# Side-chain swaps in a nanobody designed against PAI 1

The target is protease synthase and sporulation negative regulatory protein PAI 1, from Lentisphaerota.

Target sequence: MDIHLRILDKAELALVRRVADIVWPITFQEILSPEQMAYMMEMMYAAEVMEREYDEGVSFCGVFDEEKPIGYLAWGRSDSAPDTAKLHKCYLLPEYQGKGIGSMMLNKAKVYAKEAGFAKLRLNVNRNNAKAIKAYVRNGFQTVETVDRAIGHGFFMNDYVMEAEI

Starting nanobody, numbered sequentially along the chain: QVQLQESGGGLVQAGGSLRLSCAASGSGSGFQRTDWDRQAPGKQRELVATILISGLTYYADSVKGRFTISRDNAKNTVYLQMNSLKPEDTAVYYCNALNFYGGHDLYHYWGQGTQVTVSS

The predicted pose of the binder on its target:
Amino acid sequence: MDIHLRILDKAELALVRRVADIVWPITFQEILSPEQMAYMMEMMYAAEVMEREYDEGVSFCGVFDEEKPIGYLAWGRSDSAPDTAKLHKCYLLPEYQGKGIGSMMLNKAKVYAKEAGFAKLRLNVNRNNAKAIKAYVRNGFQTVETVDRAIGHGFFMNDYVMEAEI
Amino acid sequence: QVQLQESGGGLVQAGGSLRLSCAASGSGSGFQRTDWDRQAPGKQRELVATILISGLTYYADSVKGRFTISRDNAKNTVYLQMNSLKPEDTAVYYCNALNFYGGHDLYHYWGQGTQVTVSS
Repeated sequence: MDIHLRILDKAELALVRRVADIVWPITFQEILSPEQMAYMMEMMYAAEVMEREYDEGVSFCGVFDEEKPIGYLAWGRSDSAPDTAKLHKCYLLPEYQGKGIGSMMLNKAKVYAKEAGFAKLRLNVNRNNAKAIKAYVRNGFQTVETVDRAIGHGFFMNDYVMEAEI
Repeated sequence: QVQLQESGGGLVQAGGSLRLSCAASGSGSGFQRTDWDRQAPGKQRELVATILISGLTYYADSVKGRFTISRDNAKNTVYLQMNSLKPEDTAVYYCNALNFYGGHDLYHYWGQGTQVTVSS
């Protein structure tokens, strides 16, 4: 097992969607309806969406075991707080979880944001995603807000906003 | 600053057609989601149609088969083609657009509305 991260170029963003197609159903099967999951996958992982985010300064990173993509993260600036970066995506294939790789990914995201001049790293997490919340708490994140956001068609994102000093 | 401007509203006989336009200015990028909503006097605002950046569309049951939402990326404009209009379609129609950066940072933009009146 030879785990490493690297920054993806725009042509590689399809890799993110391929891993997400595997990880999202497993992560959210008891949290989101199939209909809401399909809607959110289009809103967040359509090629056109990720390419626009890339062009606007979002950094995408792949996580690899040798040549195998096993996870991804995405981060960028927060428009609402100039000293704060936003971790937009952070996912790992289920068979690679529980091995310290998720903590390595979070630490890398903090390093990237700190090197870019940010003092804090912020994320949203579904309140019913207990596994992810526990991982974030272990990695120095605290809940700073609870939000419910209507996203259309009667669907909601029901999240904690969590933040860490970096 | 992003601004949305609706046009194409007016008075039309039942059974007729209108095409609404929603032109965006002040943005170099498209929107993840653009909606047409409507509000009749004394009624709650109703979602009518949605188009996603991927091209996927959604419609309220009350307009399905009669209304078509579309997008022209070169003109940064979203259209609502409304056919077989009924008096019940009388409302102010609002264009609104959303971006979800990373799916969590919501930016929502609203137009001022355009009146559609369908006479019997």

Structures and outcomes alike are computed rather than measured, with each swap's effect inferred from how the predicted interface scores.

## 1. G102Y

Binder G102, in CDR3, hydrogen-bonds to target E53 through its backbone. With tyrosine in its place, the candidate is far inferior by the score, and the starting design remains the baseline. No reliable pose is predicted. A likely explanation is that the loop lies too close to the target to fit a ring, or needs a backbone shape that glycine adopts most easily.

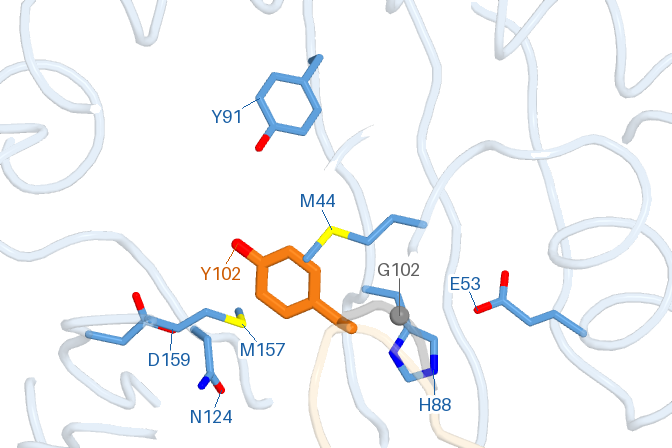
G102Y, with the old residue in gray, the new side chain in orange and target residues, including E53, H88 and Y91, in blue. Throughout, dashed lines are the polar contacts of just the one model drawn; the text goes by what most predictions agree on, which may be fewer bonds.

## 2. S29L

This swap puts leucine at CDR1 position 29, where serine only grazes target R52. By the score, the candidate is inferior to the baseline and is dropped. Its placement on the target is uncertain, and so slight an original contact does not explain the loss.

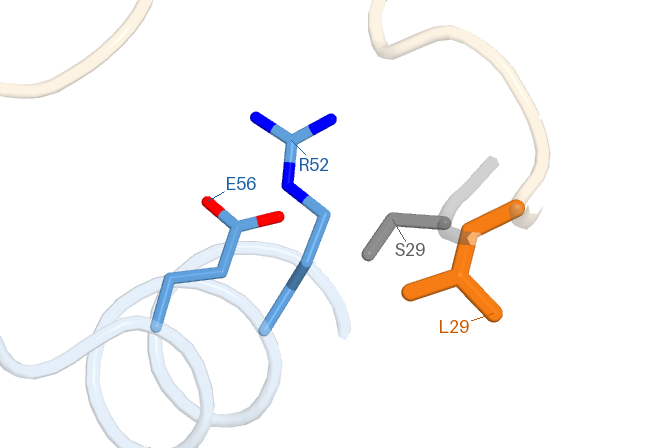
S29L beside target R52 and E56.

## 3. Y58F+Y107T

Two binder tyrosines change: Y58 in CDR2 rests against target Y39 and H153, while Y107 in CDR3 both contacts and hydrogen-bonds to target D79. The pair proves far inferior by the score and is not kept. The complex cannot be modelled with confidence. Phenylalanine lacks the hydroxyl and threonine has a much shorter reach, so either swap could be responsible.

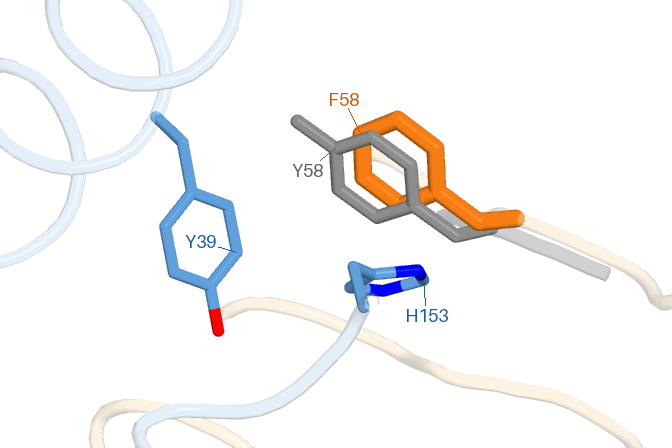
Y58F with target Y39 and H153.

## 4. G30S+I53L

The backbone of G30 in CDR1 hydrogen-bonds to target R52, and I53 in CDR2 lies against target E48. Replacing them with serine and leucine gives a candidate that is inferior by the score, so the baseline stands. No dependable pose emerges. Reduced backbone freedom at position 30 or altered branching at position 53 may disturb the fit, but the effects cannot be separated here.

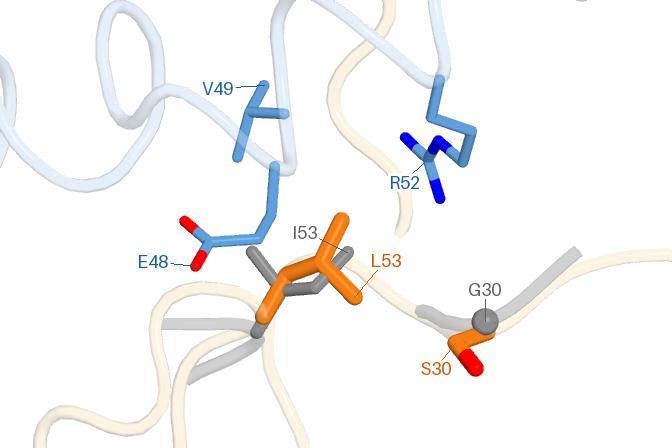
G30S+I53L near target E48, V49 and R52.

## 5. G30A

Binder G30, the backbone partner of target R52, now changes alone, gaining only the methyl group of alanine. The candidate is inferior by the score and is set aside. Its contacts cannot be assigned reliably. Both candidates that replace this glycine lose ground, which suggests that CDR1 needs its flexibility or small size to present the backbone to the target.

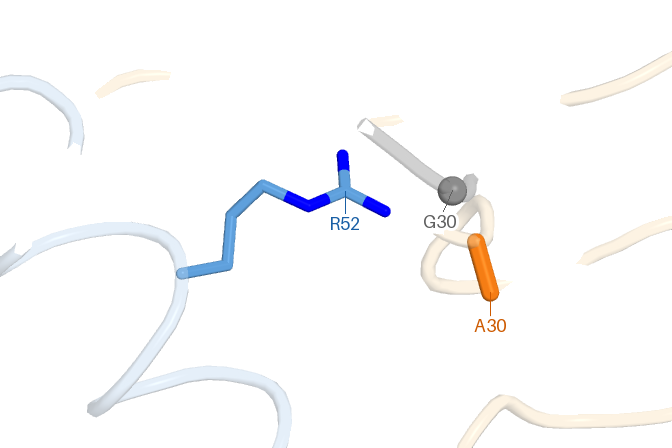
G30A next to target R52.

## 6. R33S+L56M

R33 in CDR1 hydrogen-bonds to target Y39 and to the backbone of target I151, while L56 in CDR2 leans on target E42. With serine and methionine at these positions, the candidate is superior by the score and becomes the baseline.

Binder S33 keeps the bond to target Y39, and M56 keeps the contact with target E42. Although the bond to target I151 disappears, binder L98 now touches that residue. Binder D35 also bonds to the backbone of target H153, and binder T50 settles against the same histidine. Removing the long arginine may let its neighbors approach more closely, though neither swap is tested alone.

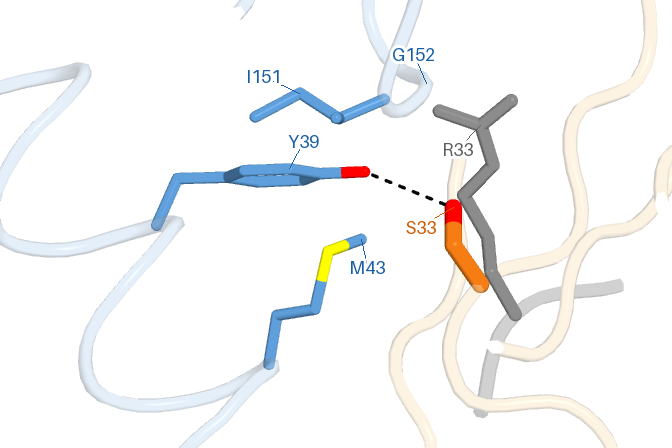
R33S among target Y39, M43, I151 and G152.

## 7. G103K

Lysine replaces G103, a CDR3 residue in only marginal contact with target N124, R149 and M157. The result is far inferior by the score, leaving the baseline unchanged. No trustworthy pose is available, but a long, charged side chain plausibly finds no room where the loop passes the target.

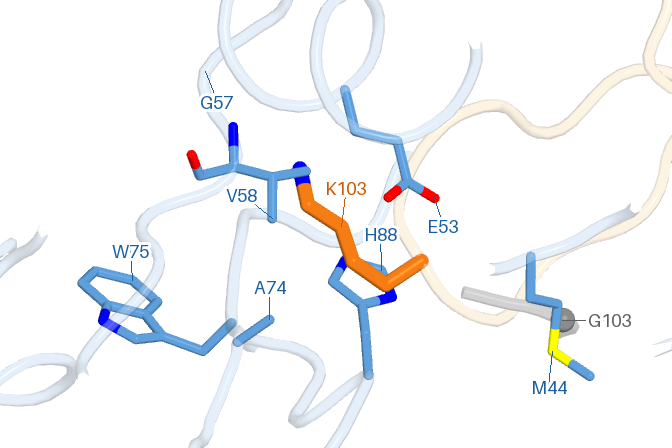
G103K laid onto the earlier design's pose, with target residues including M44, E53, W75 and H88.

## 8. Y101F

In the current baseline, Y101 of CDR3 sits against target E56, and this swap removes its hydroxyl. The candidate is about level by the score, so tyrosine stays. Binder F101 just brushes target D79, while binder D105 gains a hydrogen bond to the backbone of target S80. The hydroxyl appears dispensable, or the rearranged contacts make up for it.

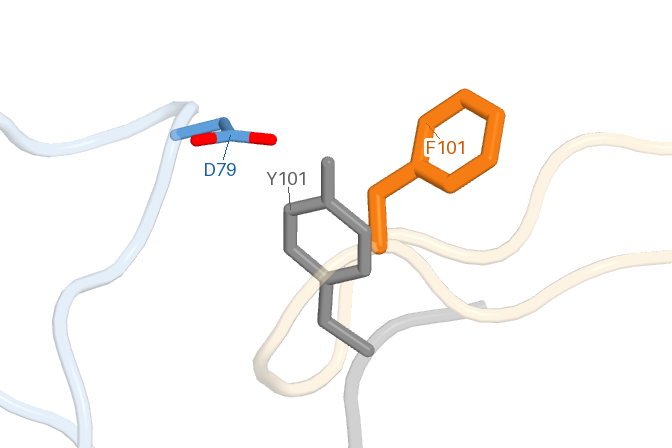
Y101F near target D79, with the old binder laid onto the new pose.

## 9. L52G

L52 in CDR2 lies across target Y39 and E42, and glycine removes its side chain entirely. By the score this candidate is far inferior, and it is discarded. The binder is no longer placed with confidence. The swap probably takes away useful nonpolar packing against the target helix and may also loosen CDR2.

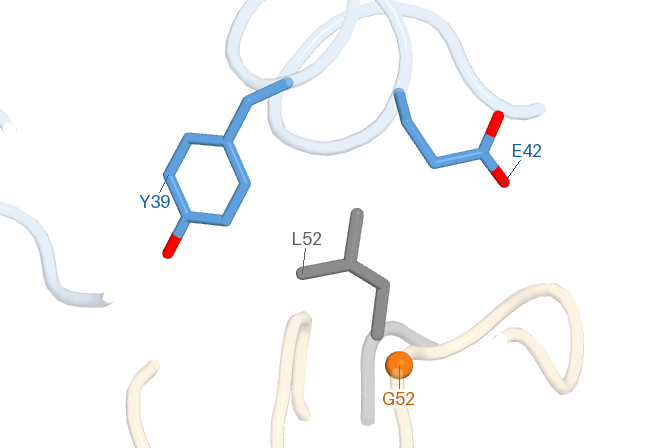
L52G facing target Y39 and E42.

## 10. F100Y+D105G

Both swaps fall in CDR3. F100 presses on target M44, while D105 hydrogen-bonds to the backbone of target D79 and lies near that residue's like charge. Together the swaps are inferior by the score, and neither is retained. The pose is too uncertain to interpret. A hydroxyl may be unwelcome beside methionine, or glycine may cost a bond and loop stability that outweigh any relief of repulsion.

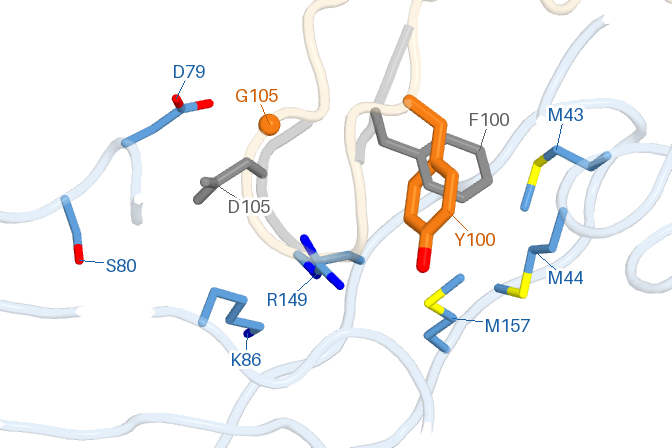
F100Y+D105G with target residues including M43, M44, D79 and K86.

## 11. L98R+N99L

In CDR3, L98 contacts target I151, and N99 now makes only a glancing contact with target R52. Changing them to arginine and leucine leaves the candidate far inferior by the score, and the baseline holds. No convincing complex is predicted. A charge against the nonpolar target I151 is a plausible cause, although the leucine at position 99 may contribute.

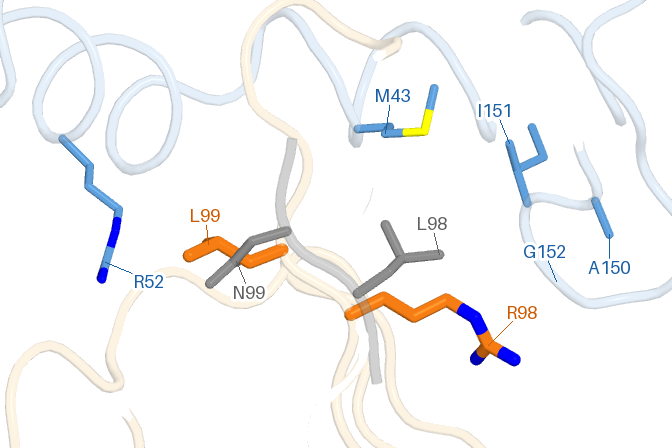
L98R+N99L with target residues including M43, R52 and I151.

## 12. N99R

Binder N99, with its faint contact to target R52, changes alone to arginine. This candidate is superior by the score, and N99R joins R33S+L56M in the baseline. The new side chain lies along target R52 and forms a salt bridge with target E56. Two positive charges are now close together, but the added packing and the nearby carboxylate seem to more than compensate.

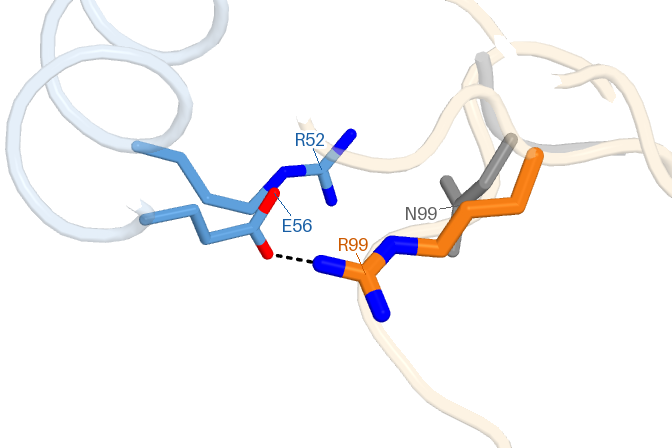
N99R with target R52 and E56.

## 13. F100R

Arginine next replaces F100 of CDR3, whose ring rests on target M43 and M44 in this baseline. The swap is far inferior by the score and is not adopted. Binder R100 makes a salt bridge with target E53, but the methionine packing is gone, as is the packing of binder L106 against target R149. An ion pair evidently does not substitute for nonpolar cover here, perhaps because it is costly to strip water from the charges.

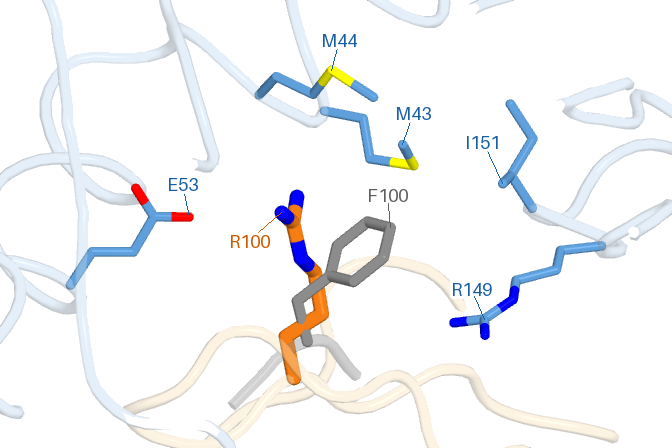
F100R among target M43, M44, E53, R149 and I151.

## 14. S29W+Q32M

Two polar CDR1 residues become hydrophobic: S29, at the fringe of target R52, and Q32, which lies against target M43. The candidate is far inferior by the score, so both original residues stay. It has no well-defined pose. The result agrees with S29L in suggesting that hydrophobic bulk suits position 29 poorly, but losing the amide at position 32 could also matter.

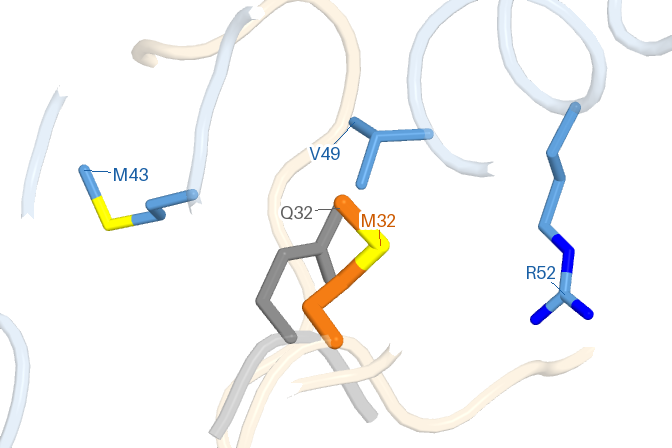
Q32M near target M43, V49 and R52.

## 15. H104S+L106V

This candidate shrinks two CDR3 side chains. H104 contacts target M44 and H88, hydrogen-bonds to target E53 and bonds through its backbone to target R149, which binder L106 also touches. By the score the pair is inferior, and it is not carried forward.

Binder S104 keeps the backbone bond and adds one to target H88, while V106 shifts to target I151. New packing appears at binder Q32, S33 and F100, but binder D35 loses contact with target G152 and binder D105 loses its bond to target D79. The gains may not repay the loss of the histidine's contacts, though the swaps are not tested separately.

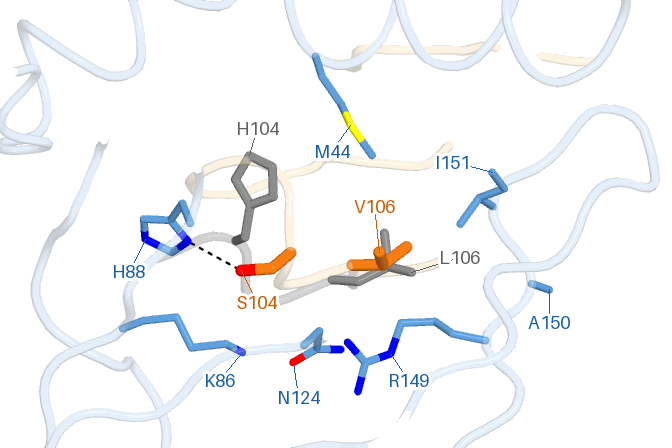
H104S+L106V with target residues including M44, H88, R149 and I151.

## 16. L52F

Phenylalanine replaces binder L52, the CDR2 residue that covers target Y39 and E42. The score is essentially unchanged, and the baseline keeps leucine. The ring additionally reaches target M43, and binder Q32 and I53 gain contacts with target V49 and E48, respectively. However, binder S33 loses its bond to target Y39, and binder D35 loses its contacts with target G152 and H153. The gains and losses appear to cancel.

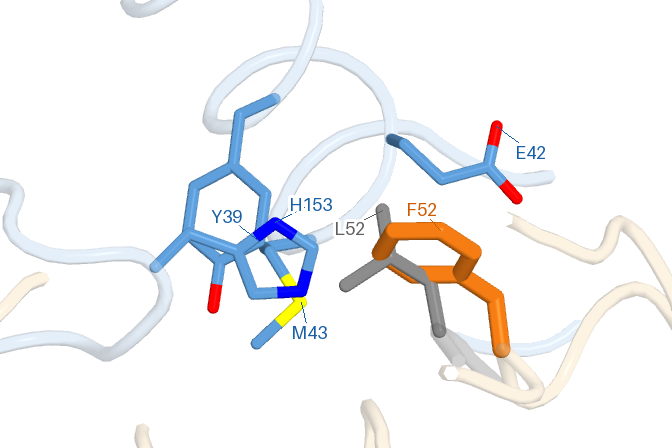
L52F with target Y39, E42, M43 and H153.

## 17. Q32N

Q32 in CDR1 rests against target M43, and asparagine keeps its amide on a chain one carbon shorter. The candidate is superior by the score and takes over as the baseline. Binder N32 retains the packing and hydrogen-bonds to both the backbone of target M43 and target R52. The backbone of binder F100 also gains a bond to that arginine. The shorter chain likely positions the amide better between its partners.

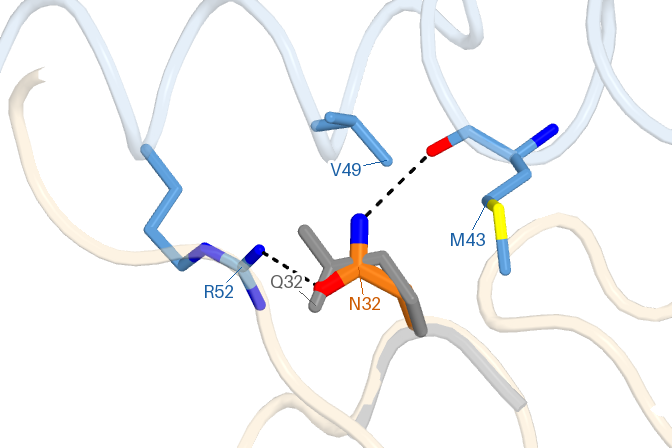
Q32N beside target M43, V49 and R52.

## 18. L52F+L98I

L52F returns, now paired with a change of branching in CDR3. In the baseline, binder L52 contacts target Y39 and E42, and binder L98 contacts target M43 and I151. The combination is superior by the score, and both swaps are kept.

Binder F52 spans target Y39, E42 and M43, and binder I98 and S33 also touch that methionine. Binder H104 gains contact with target N124, and binder D105 forms a salt bridge with target K86. The hydrogen bonds from binder S33 and D35 to target Y39 and H153 are lost, along with the packing of binder positions 53 and 98 on target V49 and I151. A closer fit around target M43 may explain the gain. L52F alone makes little difference before Q32N is present, so the benefit could come from L98I or from the swaps acting together.

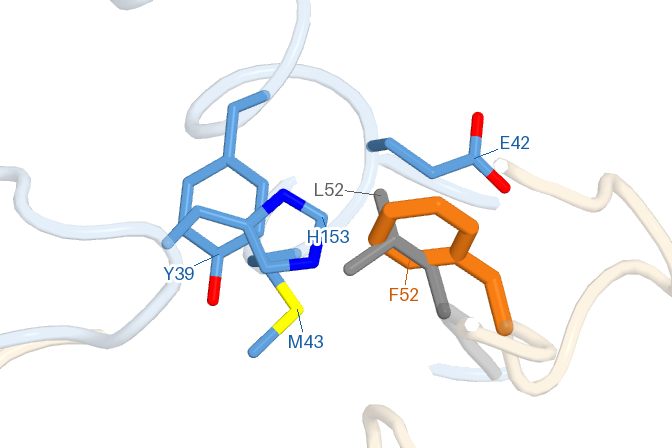
L52F among target Y39, E42, M43 and H153.

## The best design and what the target favors

The best design is candidate 18, which carries Q32N+R33S+L52F+L56M+L98I+N99R. It is far superior to the starting design by the score, and its interface is predicted with confidence.

Final nanobody: QVQLQESGGGLVQAGGSLRLSCAASGSGSGFNSTDWDRQAPGKQRELVATIFISGMTYYADSVKGRFTISRDNAKNTVYLQMNSLKPEDTAVYYCNAIRFYGGHDLYHYWGQGTQVTVSS

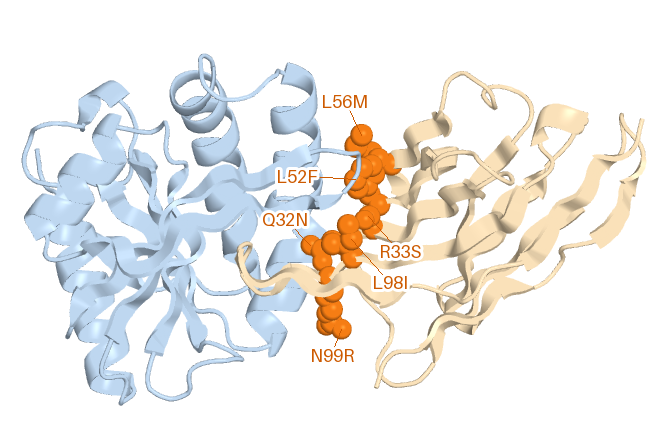
The whole final complex, with the target in pale blue, the binder in pale orange and the side chains that differ from the start as orange spheres.

The predictions favor nonpolar cover over target M43 and M44. Binder F100 rests on both, supported at target M43 by an aliphatic residue at position 98 and a sizeable hydrophobic one at position 52. Beside this patch, target R52 takes hydrogen bonds from the short amide of binder N32 and from the backbones of binder G30 and F100, while arginine at position 99 reaches past it to target E56. A small residue at position 33 and methionine at position 56 are favored as a pair.

Around this core, binder Y58 meets target H153, H104 meets target H88 and N124, D105 pairs with target K86, and Y107 bonds to target D79. The predictions favor keeping them, although each is changed only alongside another swap.

They also favor glycine at binder positions 30, 102 and 103, where the loops seem to have little room or to need flexibility. The changes to avoid, by the same predictions, are added side chains at those sites, hydrophobic bulk at position 29, removal of the side chain at position 52, and a charge in place of the ring at position 100, even when it offers a salt bridge.